The target is a heptosyltransferase from Gammaproteobacteria.

Target sequence: MDTYDIDLRAYTKRRPHNSFPYRPSYIHMIEMAEEQMNHKLPINQPQIFLNEEEDLWAKKEIEKFPYPLIWIQSTSTSSNRLWPDNYWKELKHTFLGIYSFIDLSIAGYSLRESLAIAKHSFSGICLDSFMVHGAAAVNAKNTLVLLGSSRPECVTYPGQYIFYKESICDLQPCGMHGYFNGCEQKHEHLFHKQNCIHLSPTCMSSISVGDVIKVINSLPNNNLSNTTKNQYDYTC

Starting minibinder sequence: MSLIEFIKNNSEEEEIAIKIRGFGGSTFIVGTLIADALDSKTPIDSELKKETIKQGFEVARLEFDEKKEEATIILKNKNL

Structure prediction before any mutation:
């Protein structure tokens, strides 16, 4: 079976070898794919069309929660992208009796089930990981994105609420996660040393629970939106 | 070689694949977007879809390997 290969990891391979940390691309991942295909895609945002059964299942699943649902994605494949565990606990505690939370990272849903839940949820909070793209693909409401090691223009989509603080770490944006999953032999030592040089990534811990609470409290209280959002909503 | 040229050059194959390697969500996103641009069942109008149909291919499935962070689009030739 003949195979056409597209390698989105190529932005890390195009950086100068002796530049440590690697300097990640400043173009969006979709643009990188277009370059490799030598073809423009007709749209620059993914679209996933859930069927009626999936939508109905998700609505029933959400009804099991006593308050409006906020999904979260608390894990990533690399430690440099994680928000501190105690920050997630403090956030959930702050909204006891106001919002229900479900962590899609540990709930055991399939990929399409997670997307269906996100589509029908009040809000969601994710990292530089799967759900930033998945939420965009299903037009999930009120998506908050917590970023540290990647610039927003590489991974986010119009209308998302972006948390990104510059100049917190001398290595930022480090792109260290680009070498975690079977990267070149010369970078194997970074894999064994946990992708981040800190016990907890300071770029991520610089995003306080208070910053997130403030944005959640500003969200509309219903599932209707009367305004078209700008291409980006972000903080620098 | 462009993806259009690849589809044209492999019109005699029973199955061909497009493999996307990336970082978690990026492989899912690009894989889904490309699959929809190829898939006769979506409303997206594209030159990729026109060529896919012309050569007799249809999107059979999109596979995502979470552990490897790889997506694979399988095209099946309906004429074979």
């Amino acid at each position: 079976m003949d195979t056409y290969d597209i390698d989105l990891r190529a932005y890390t391979k195009r950086r100068p070898h002796n530049s440590f940390p690697y300097r990640p691309s400043y173009i969006h991942m979709i643009e990188m794919a277009e370059e490799q295909m030598n073809h423009k895609l007709p749209i620059n945002q993914p679209q996933i069309f859930l069927n009626e059964e999936e939508d109905l299942w998700a609505k029933k699943e959400i009804e099991k929660f006593p308050y409006p649902l906020i999904w979260i994605q608390s894990t990533s494949t690399s430690s440099n992208r994680l928000w501190p565990d105690n920050y997630w606990k403090e956030l959930k505690h702050t909204f006891l009796g106001i919002y229900s939370f479900i962590d899609l990272s540990i709930a055991g849903y399939s990929l399409r089930e997670s997307l269906a839940i996100a589509k029908h949820s009040f809000s969601g909070i994710c990292l530089d990981s799967f759900m930033v793209h998945g939420a965009a693909a299903v037009n999930a409401k009120n998506t908050l994105v917590l970023l540290g090691s990647s610039r927003p223009e590489c991974v986010t989509y119009p209308g998302q609420y972006i948390f990104y603080k510059e100049s917190i770490c001398d290595l930022q944006p480090c792109g260290m996660h680009g070498y975690f999953n079977g990267c070149e032999q010369k970078h194997e030592h970074l894999f064994h040393k946990q992708n981040c040089i800190h016990l907890s990534p300071t770029c991520m811990s610089s995003i306080s629970v208070g910053d997130v609470i403030k944005v959640i409290n500003s969200l509309p209280n219903n599932n209707l939106s009367n305004t078209t959002k700008n291409q980006y909503d972000y903080t620098c | 070689m462009s993806l259009i040229e690849f589809i044209k050059n492999n019109s005699e194959e029973e199955e061909i694949a497009i493999k996307i390697r990336g970082f978690g969500g990026s492989t899912f996103i690009v894989g889904t977007l490309i699959a929809d641009a190829l898939d006769s069942k979506t409303p997206i109008d594209s030159e990729l879809k026109k060529e896919t149909i012309k050569q007799g291919f249809e999107v059979a499935r999109l596979e995502f390997d979470e552990k490897k962070e790889e997506a694979t689009i399988i095209l099946k030739n309906k004429n074979l």

All structures and binding outcomes here are computed predictions, not measurements.

## Round 1: E13K+I34Y

The binder's Glu13 sat near the like charge of target Asp2, and its Ile34, in helix 2, touched target Met37. Benchmarked against the parent (the best design so far), E13K+I34Y ranked lower for predicted binding. Lys13 formed a salt bridge with Asp2, and Tyr34 added target Ala33 and Leu41, but binder Ile18 and Ala37 lost contacts. The bulky ring may have displaced its neighbours.

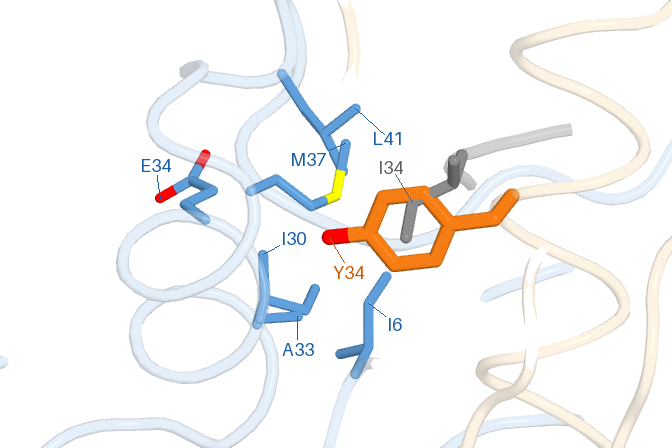
I34Y near target Ala33, Met37 and Leu41, with the old side chain gray, the new one orange and target residues blue. Throughout, dashed lines are the polar contacts of just the one model drawn; the text counts only contacts that most of the models share.

## Round 2: F6L+E69I

Binder Phe6, in helix 1, covered target Asp2, Thr3 and Tyr4, while binder Glu69 hydrogen-bonded to target Asn181. The modelled interaction suffered with F6L+E69I. Leu6 reached only Tyr4, and Ile69 found no stable partner. Either loss could have been responsible.

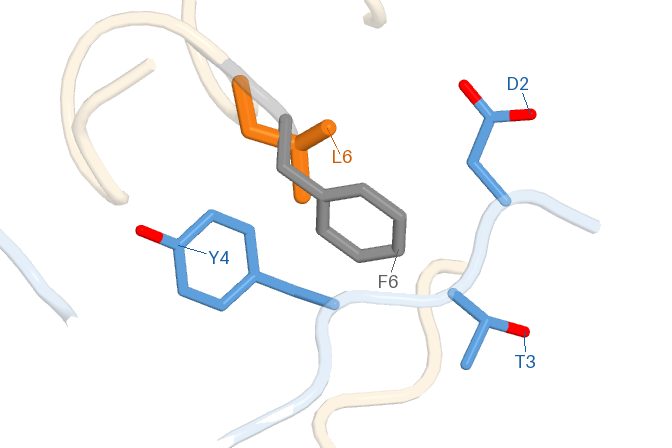
F6L beside target Asp2, Thr3 and Tyr4.

## Round 3: S2A+F28Y

Binder Ser2 only grazed the target, whereas Phe28, in helix 2, lay against target Ile48, Leu111 and Phe130. The short version for S2A+F28Y: likely better binding, so it became the parent. Ala2 touched target Asn38. Tyr28 gave up Phe130 but hydrogen-bonded to target Arg112, plausibly a good use of a hydroxyl at the rim of a hydrophobic patch.

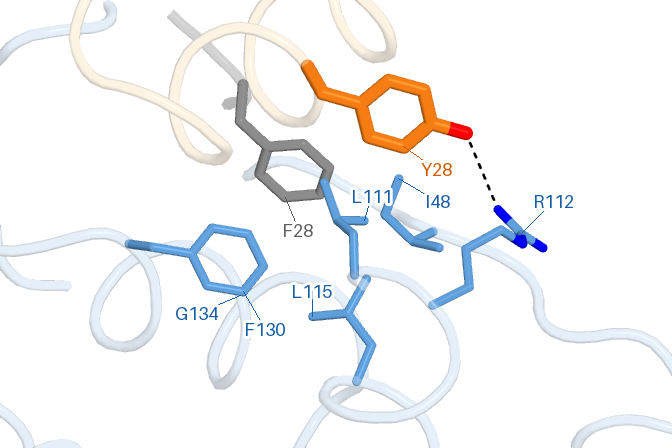
F28Y among target Ile48, Leu111, Arg112 and Phe130.

## Round 4: S26I

Binder Ser26, in helix 2, touched target His133. With S26I, the binder ended up with weaker predicted binding. Ile26 kept His133 and added target Met29, while binder Phe23 lost target His177. These contacts did not clearly explain the decline.

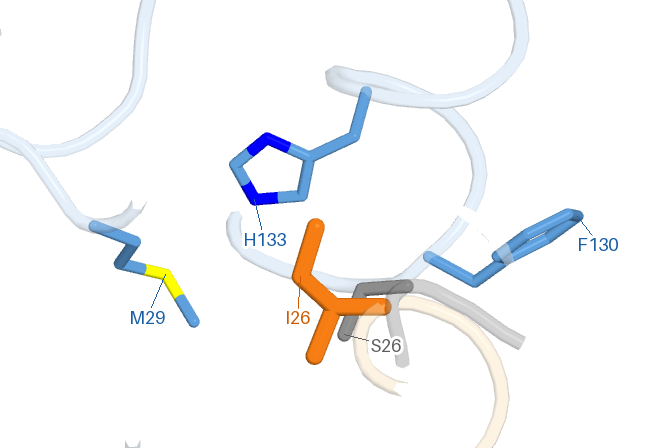
S26I near target Met29 and His133.

## Round 5: F6M+T32L

Binder Phe6 lay across target Asp2 through Tyr4, and binder Thr32 met target Ile48. Against the parent, F6M+T32L ranked lower for predicted binding. Leu32 kept Ile48, but Met6 shifted to target Asp5, and binder Met1 and Leu3 let go of target Tyr4. Without the flat ring, helix 1 may have sat less securely.

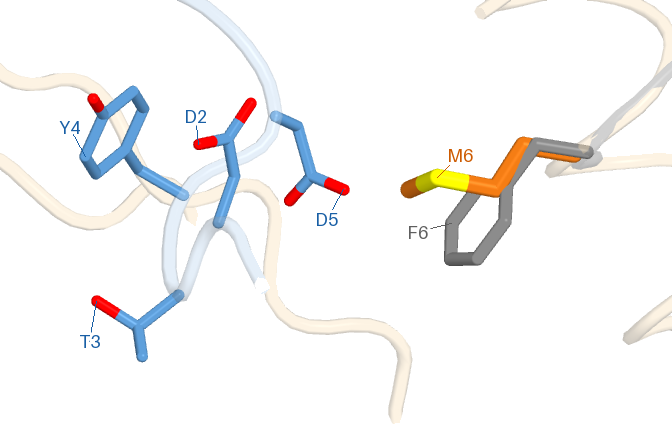
F6M beside target Asp2 through Asp5.

## Round 6: A2S+Y28R

Binder Ala2 touched target Asn38, and binder Tyr28 engaged target Ile48, Leu111 and Arg112. The computed interaction suffered badly with A2S+Y28R. Ser2 still reached Asn38, but Arg28 held no lasting contact, and binder Thr32 and Phe64 came away from the same patch. Losing the ring and placing a positive charge near Arg112 seemed the likelier cause.

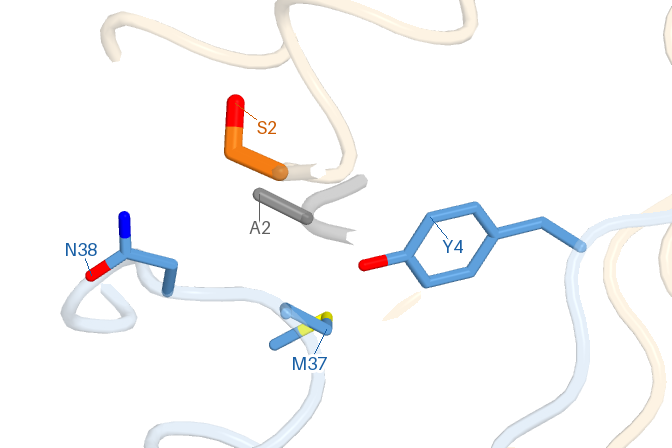
A2S near target Tyr4, Met37 and Asn38.

## Round 7: F6L+L48F

Binder Phe6 rested on target Asp2 through Tyr4, and Leu48, in helix 3, on target His39. In short, F6L+L48F likely bound far worse. Leu6 again kept only Tyr4. Phe48 added target Met37, but binder Leu3 lost its backbone hydrogen bond to that residue, suggesting that crowding compounded the loss of the Phe6 ring.

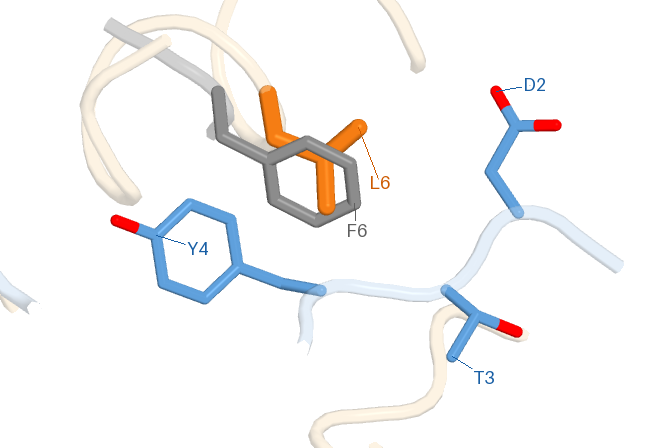
F6L against target Asp2, Thr3 and Tyr4.

## Round 8: T32M

Binder Thr32 leaned on target Ile48, a helical turn from binder Tyr28. As for T32M, the binder ended up binding worse in the model. Met32 kept Ile48, but Tyr28 lost both Ile48 and its hydrogen bond to target Arg112. The longer side chain probably intruded on the tyrosine's space.

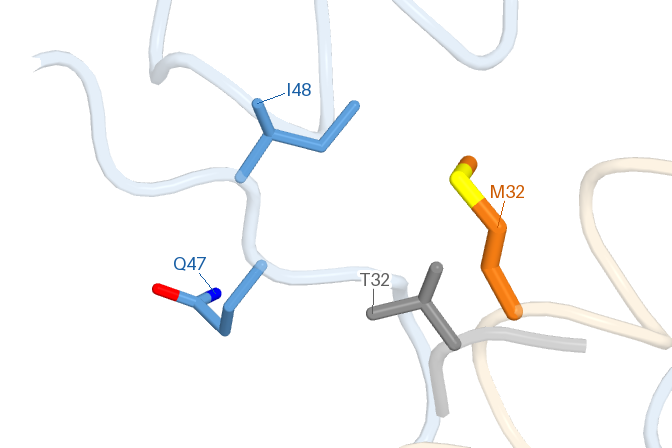
T32M beside target Gln47 and Ile48.

## Round 9: I29A

Binder Ile29, in helix 2, nestled among target Pro46, Ile48, Phe130, His133, Gly134 and Ala137. Compared with the parent, I29A ranked lower for predicted binding. Ala29 reached only Pro46 and His133, so its methyl group presumably left this largely hydrophobic pocket underfilled.

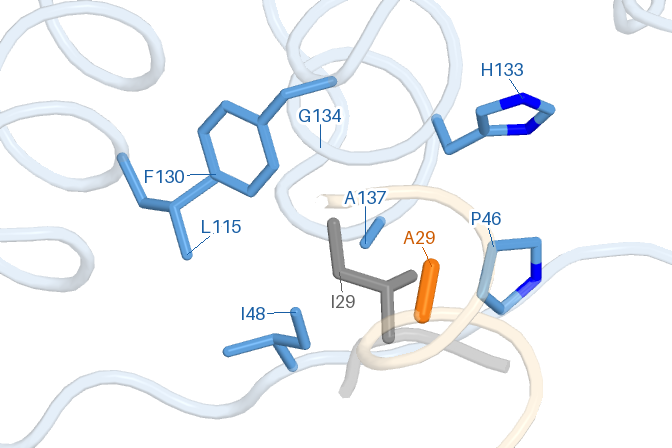
I29A among target Pro46, Ile48, Phe130 and His133.

## Round 10: G22W+I74L

The binder's loop residue Gly22 brushed target Leu8 and Arg9, and its Ile74, in strand 3, touched target Met1. The predicted interaction suffered with G22W+I74L. Trp22 lay against target Asp7 and Arg9, and Leu74 kept Met1, but binder Ser26 lost target His133. The loop may have needed glycine's flexibility, though neither change was tested alone.

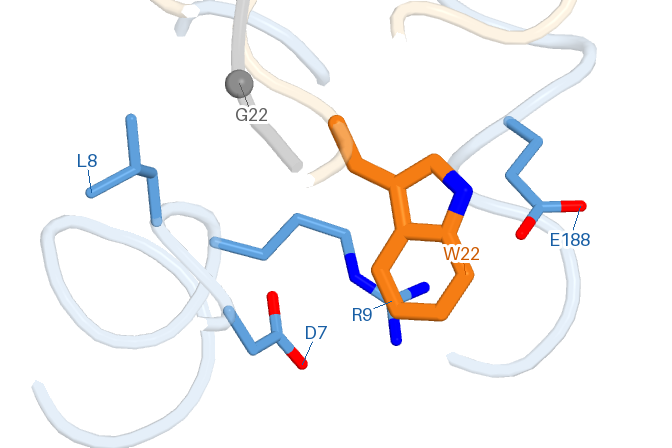
G22W near target Asp7, Leu8 and Arg9.

## Round 11: L33T

Binder Leu33, in helix 2, contacted target Ile30, Leu41 and Ile43. The short version for L33T: likely better binding, and it became the parent. Thr33 kept both isoleucines and hydrogen-bonded to target Tyr26, which now also touched binder Ile29. The smaller, polar side chain apparently gave that tyrosine both room and a partner.

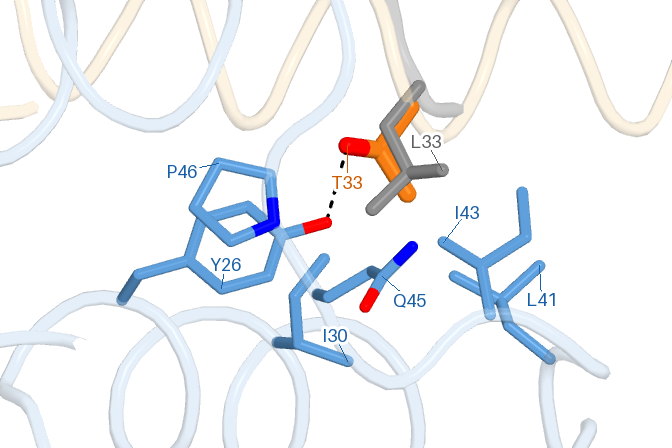
L33T among target Tyr26, Ile30, Leu41 and Ile43.

## Round 12: G25F+T42S

Binder Gly25, in helix 2, skimmed target Phe130, and the binder's loop residue Thr42 had no persistent contact. With G25F+T42S, the binder was expected to bind about as well as before, and the parent stayed. Phe25 reached target Leu111 and Phe130, while Ser42 grazed target Phe49. There was seemingly room for a ring, but little reward.

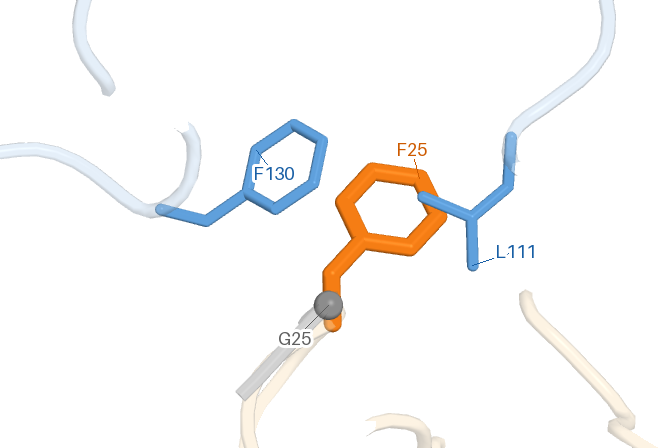
G25F beside target Leu111 and Phe130.

## Round 13: L3N+D36Q

Binder Leu3 lay against target Tyr4 and Met37, with backbone hydrogen bonds to both, and binder Asp36 touched target Phe49. Benchmarked against the parent, L3N+D36Q ranked far lower for predicted binding. Gln36 kept Phe49 and bonded to the backbone of target Gln47. Asn3, however, disengaged, and binder Met1 and Phe6 lost contacts too, suggesting that helix 1 had lost a hydrophobic anchor.

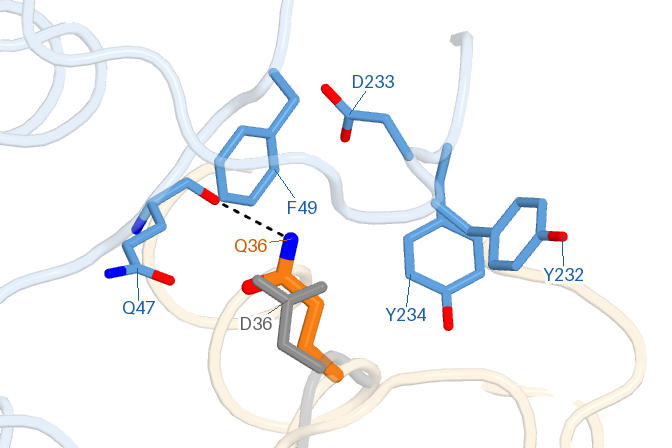
D36Q near target Gln47 and Phe49.

## Round 14: L3I+F23Q

Binder Leu3 held target Tyr4 and Met37, and the binder's loop residue Phe23 covered target Arg9, Tyr11 and Thr12. The modelled interaction suffered with L3I+F23Q. Ile3 preserved the leucine's contacts, whereas Gln23 left its patch and only brushed target Phe180. That pointed to the missing ring, although binder Ile18, Ile44 and Glu47 also lost contacts.

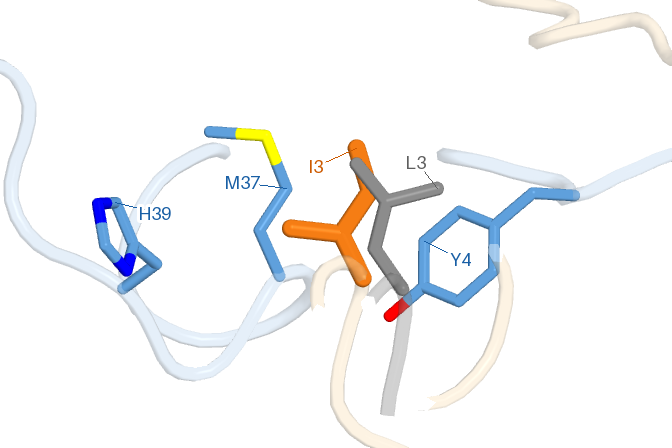
L3I near target Tyr4, Met37 and His39.

## Round 15: A2S+G25Y

Binder Ala2 had only glancing contact with target Tyr4, Met37 and Asn38, as did binder Gly25 with target Phe130. In short, A2S+G25Y likely left binding unchanged, and it was not kept. Ser2 behaved like alanine, hinting that position 28 had driven rounds 3 and 6. Tyr25 reached target Leu111 and Phe130, but binder Phe64 lost Leu111, perhaps an even trade.

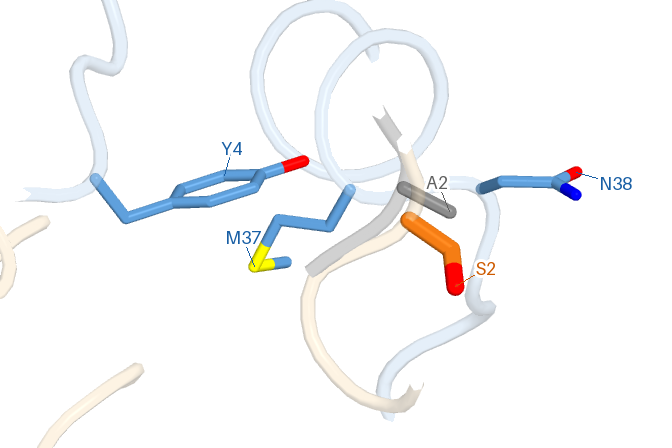
A2S beside target Tyr4, Met37 and Asn38.

## Round 16: I20M+I29D

Binder Ile20, in strand 1, touched target Ile6 and Leu8, while binder Ile29 met target Tyr26, Ile48, Phe130 and His133. As for I20M+I29D, predicted binding ended up far worse. Met20 lost Leu8. Asp29 bonded to the backbone of target Gly134 but lost Ile48 and Tyr26, and binder Thr33 lost Tyr26 as well. Burying a charge in this pocket was probably costly.

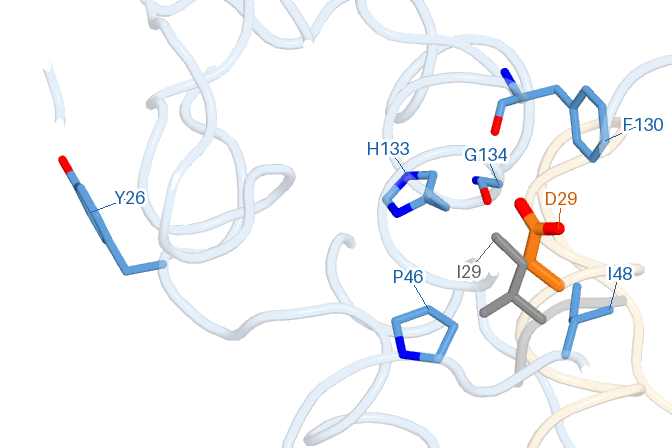
I29D among target Tyr26, Ile48, Phe130, His133 and Gly134.

## Round 17: K19R+S26I

Binder Lys19, in strand 1, touched target Thr3 and paired through its backbone with target Tyr4 and Ile6. Binder Ser26 now touched target Met29. Against the parent, K19R+S26I ranked higher for predicted binding and replaced it. Arg19 added a salt bridge to target Asp5, and Ile26 contacted target Ser25, Tyr26, Met29 and His133. Since S26I alone had fared worse in round 4, either arginine supplied the gain or isoleucine suited the site once binder Thr33 had engaged Tyr26.

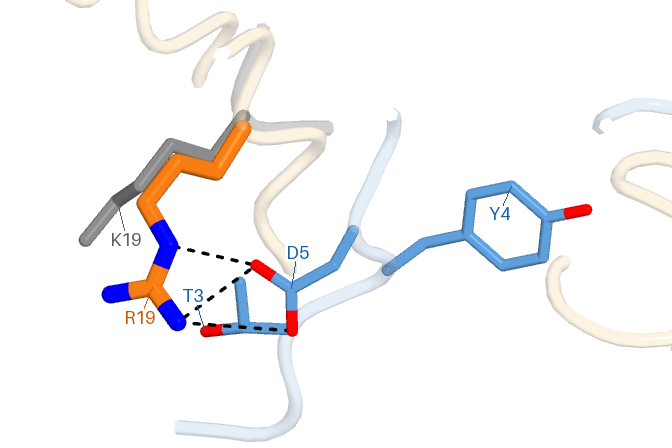
K19R beside target Thr3, Tyr4 and Asp5.

## Round 18: I18V+D36N

Binder Ile18, in strand 1, touched target Tyr4, and binder Asp36 touched target Phe49. The computed interaction was essentially unaffected by I18V+D36N, so the parent stayed. Val18 added target Ile6, and Asn36 bonded to the backbone of target Gln47, but binder Ile26 and Ile29 lost target Tyr26. Gains and losses may have cancelled.

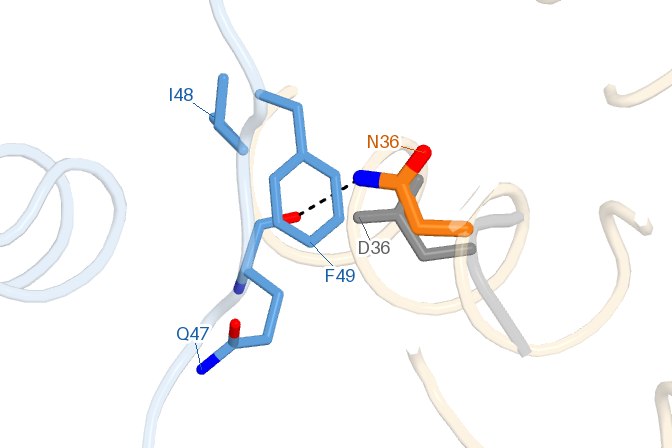
D36N near target Gln47, Ile48 and Phe49.

## The final design

The best design came from round 17 and carried S2A+K19R+S26I+F28Y+L33T. It ranked far above the starting design for predicted binding, with a confidently modelled interface.

Final sequence: MALIEFIKNNSEEEEIAIRIRGFGGITYIVGTTIADALDSKTPIDSELKKETIKQGFEVARLEFDEKKEEATIILKNKNL

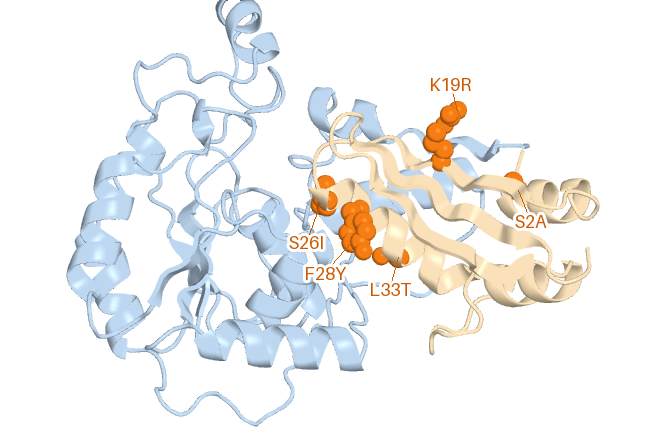
The final complex, with the target pale blue, the binder pale orange and the side chains that differ from the start as orange spheres.

The predictions favored a binder whose strand 1 paired with the backbone of target Asp2 through Leu8, with binder Arg19 reaching target Asp5 and binder Ile20 against target Ile6 and Leu8. Alongside it, they favored a hydrophobic residue at binder position 3 and aromatic rings at 6 and 23, though these were only changed in pairs.

On the binder's helix 2, they favored tyrosine at 28 for target Ile48, Leu111 and Arg112, a hydrophobe larger than alanine at 29, and small threonines at 32 and 33, the latter bonding to target Tyr26. Isoleucine at 26 did well only alongside Arg19 and Thr33, while binder positions 2 and 25 appeared tolerant.

The designs predicted to bind worst put a charge at binder position 28 or 29, put a polar residue at 3, or combined a smaller residue at 6 with a larger one at 48. Extra bulk at 22, 32 or 34 also accompanied declines, so the predictions favored new contacts only where the existing anchors stayed in place.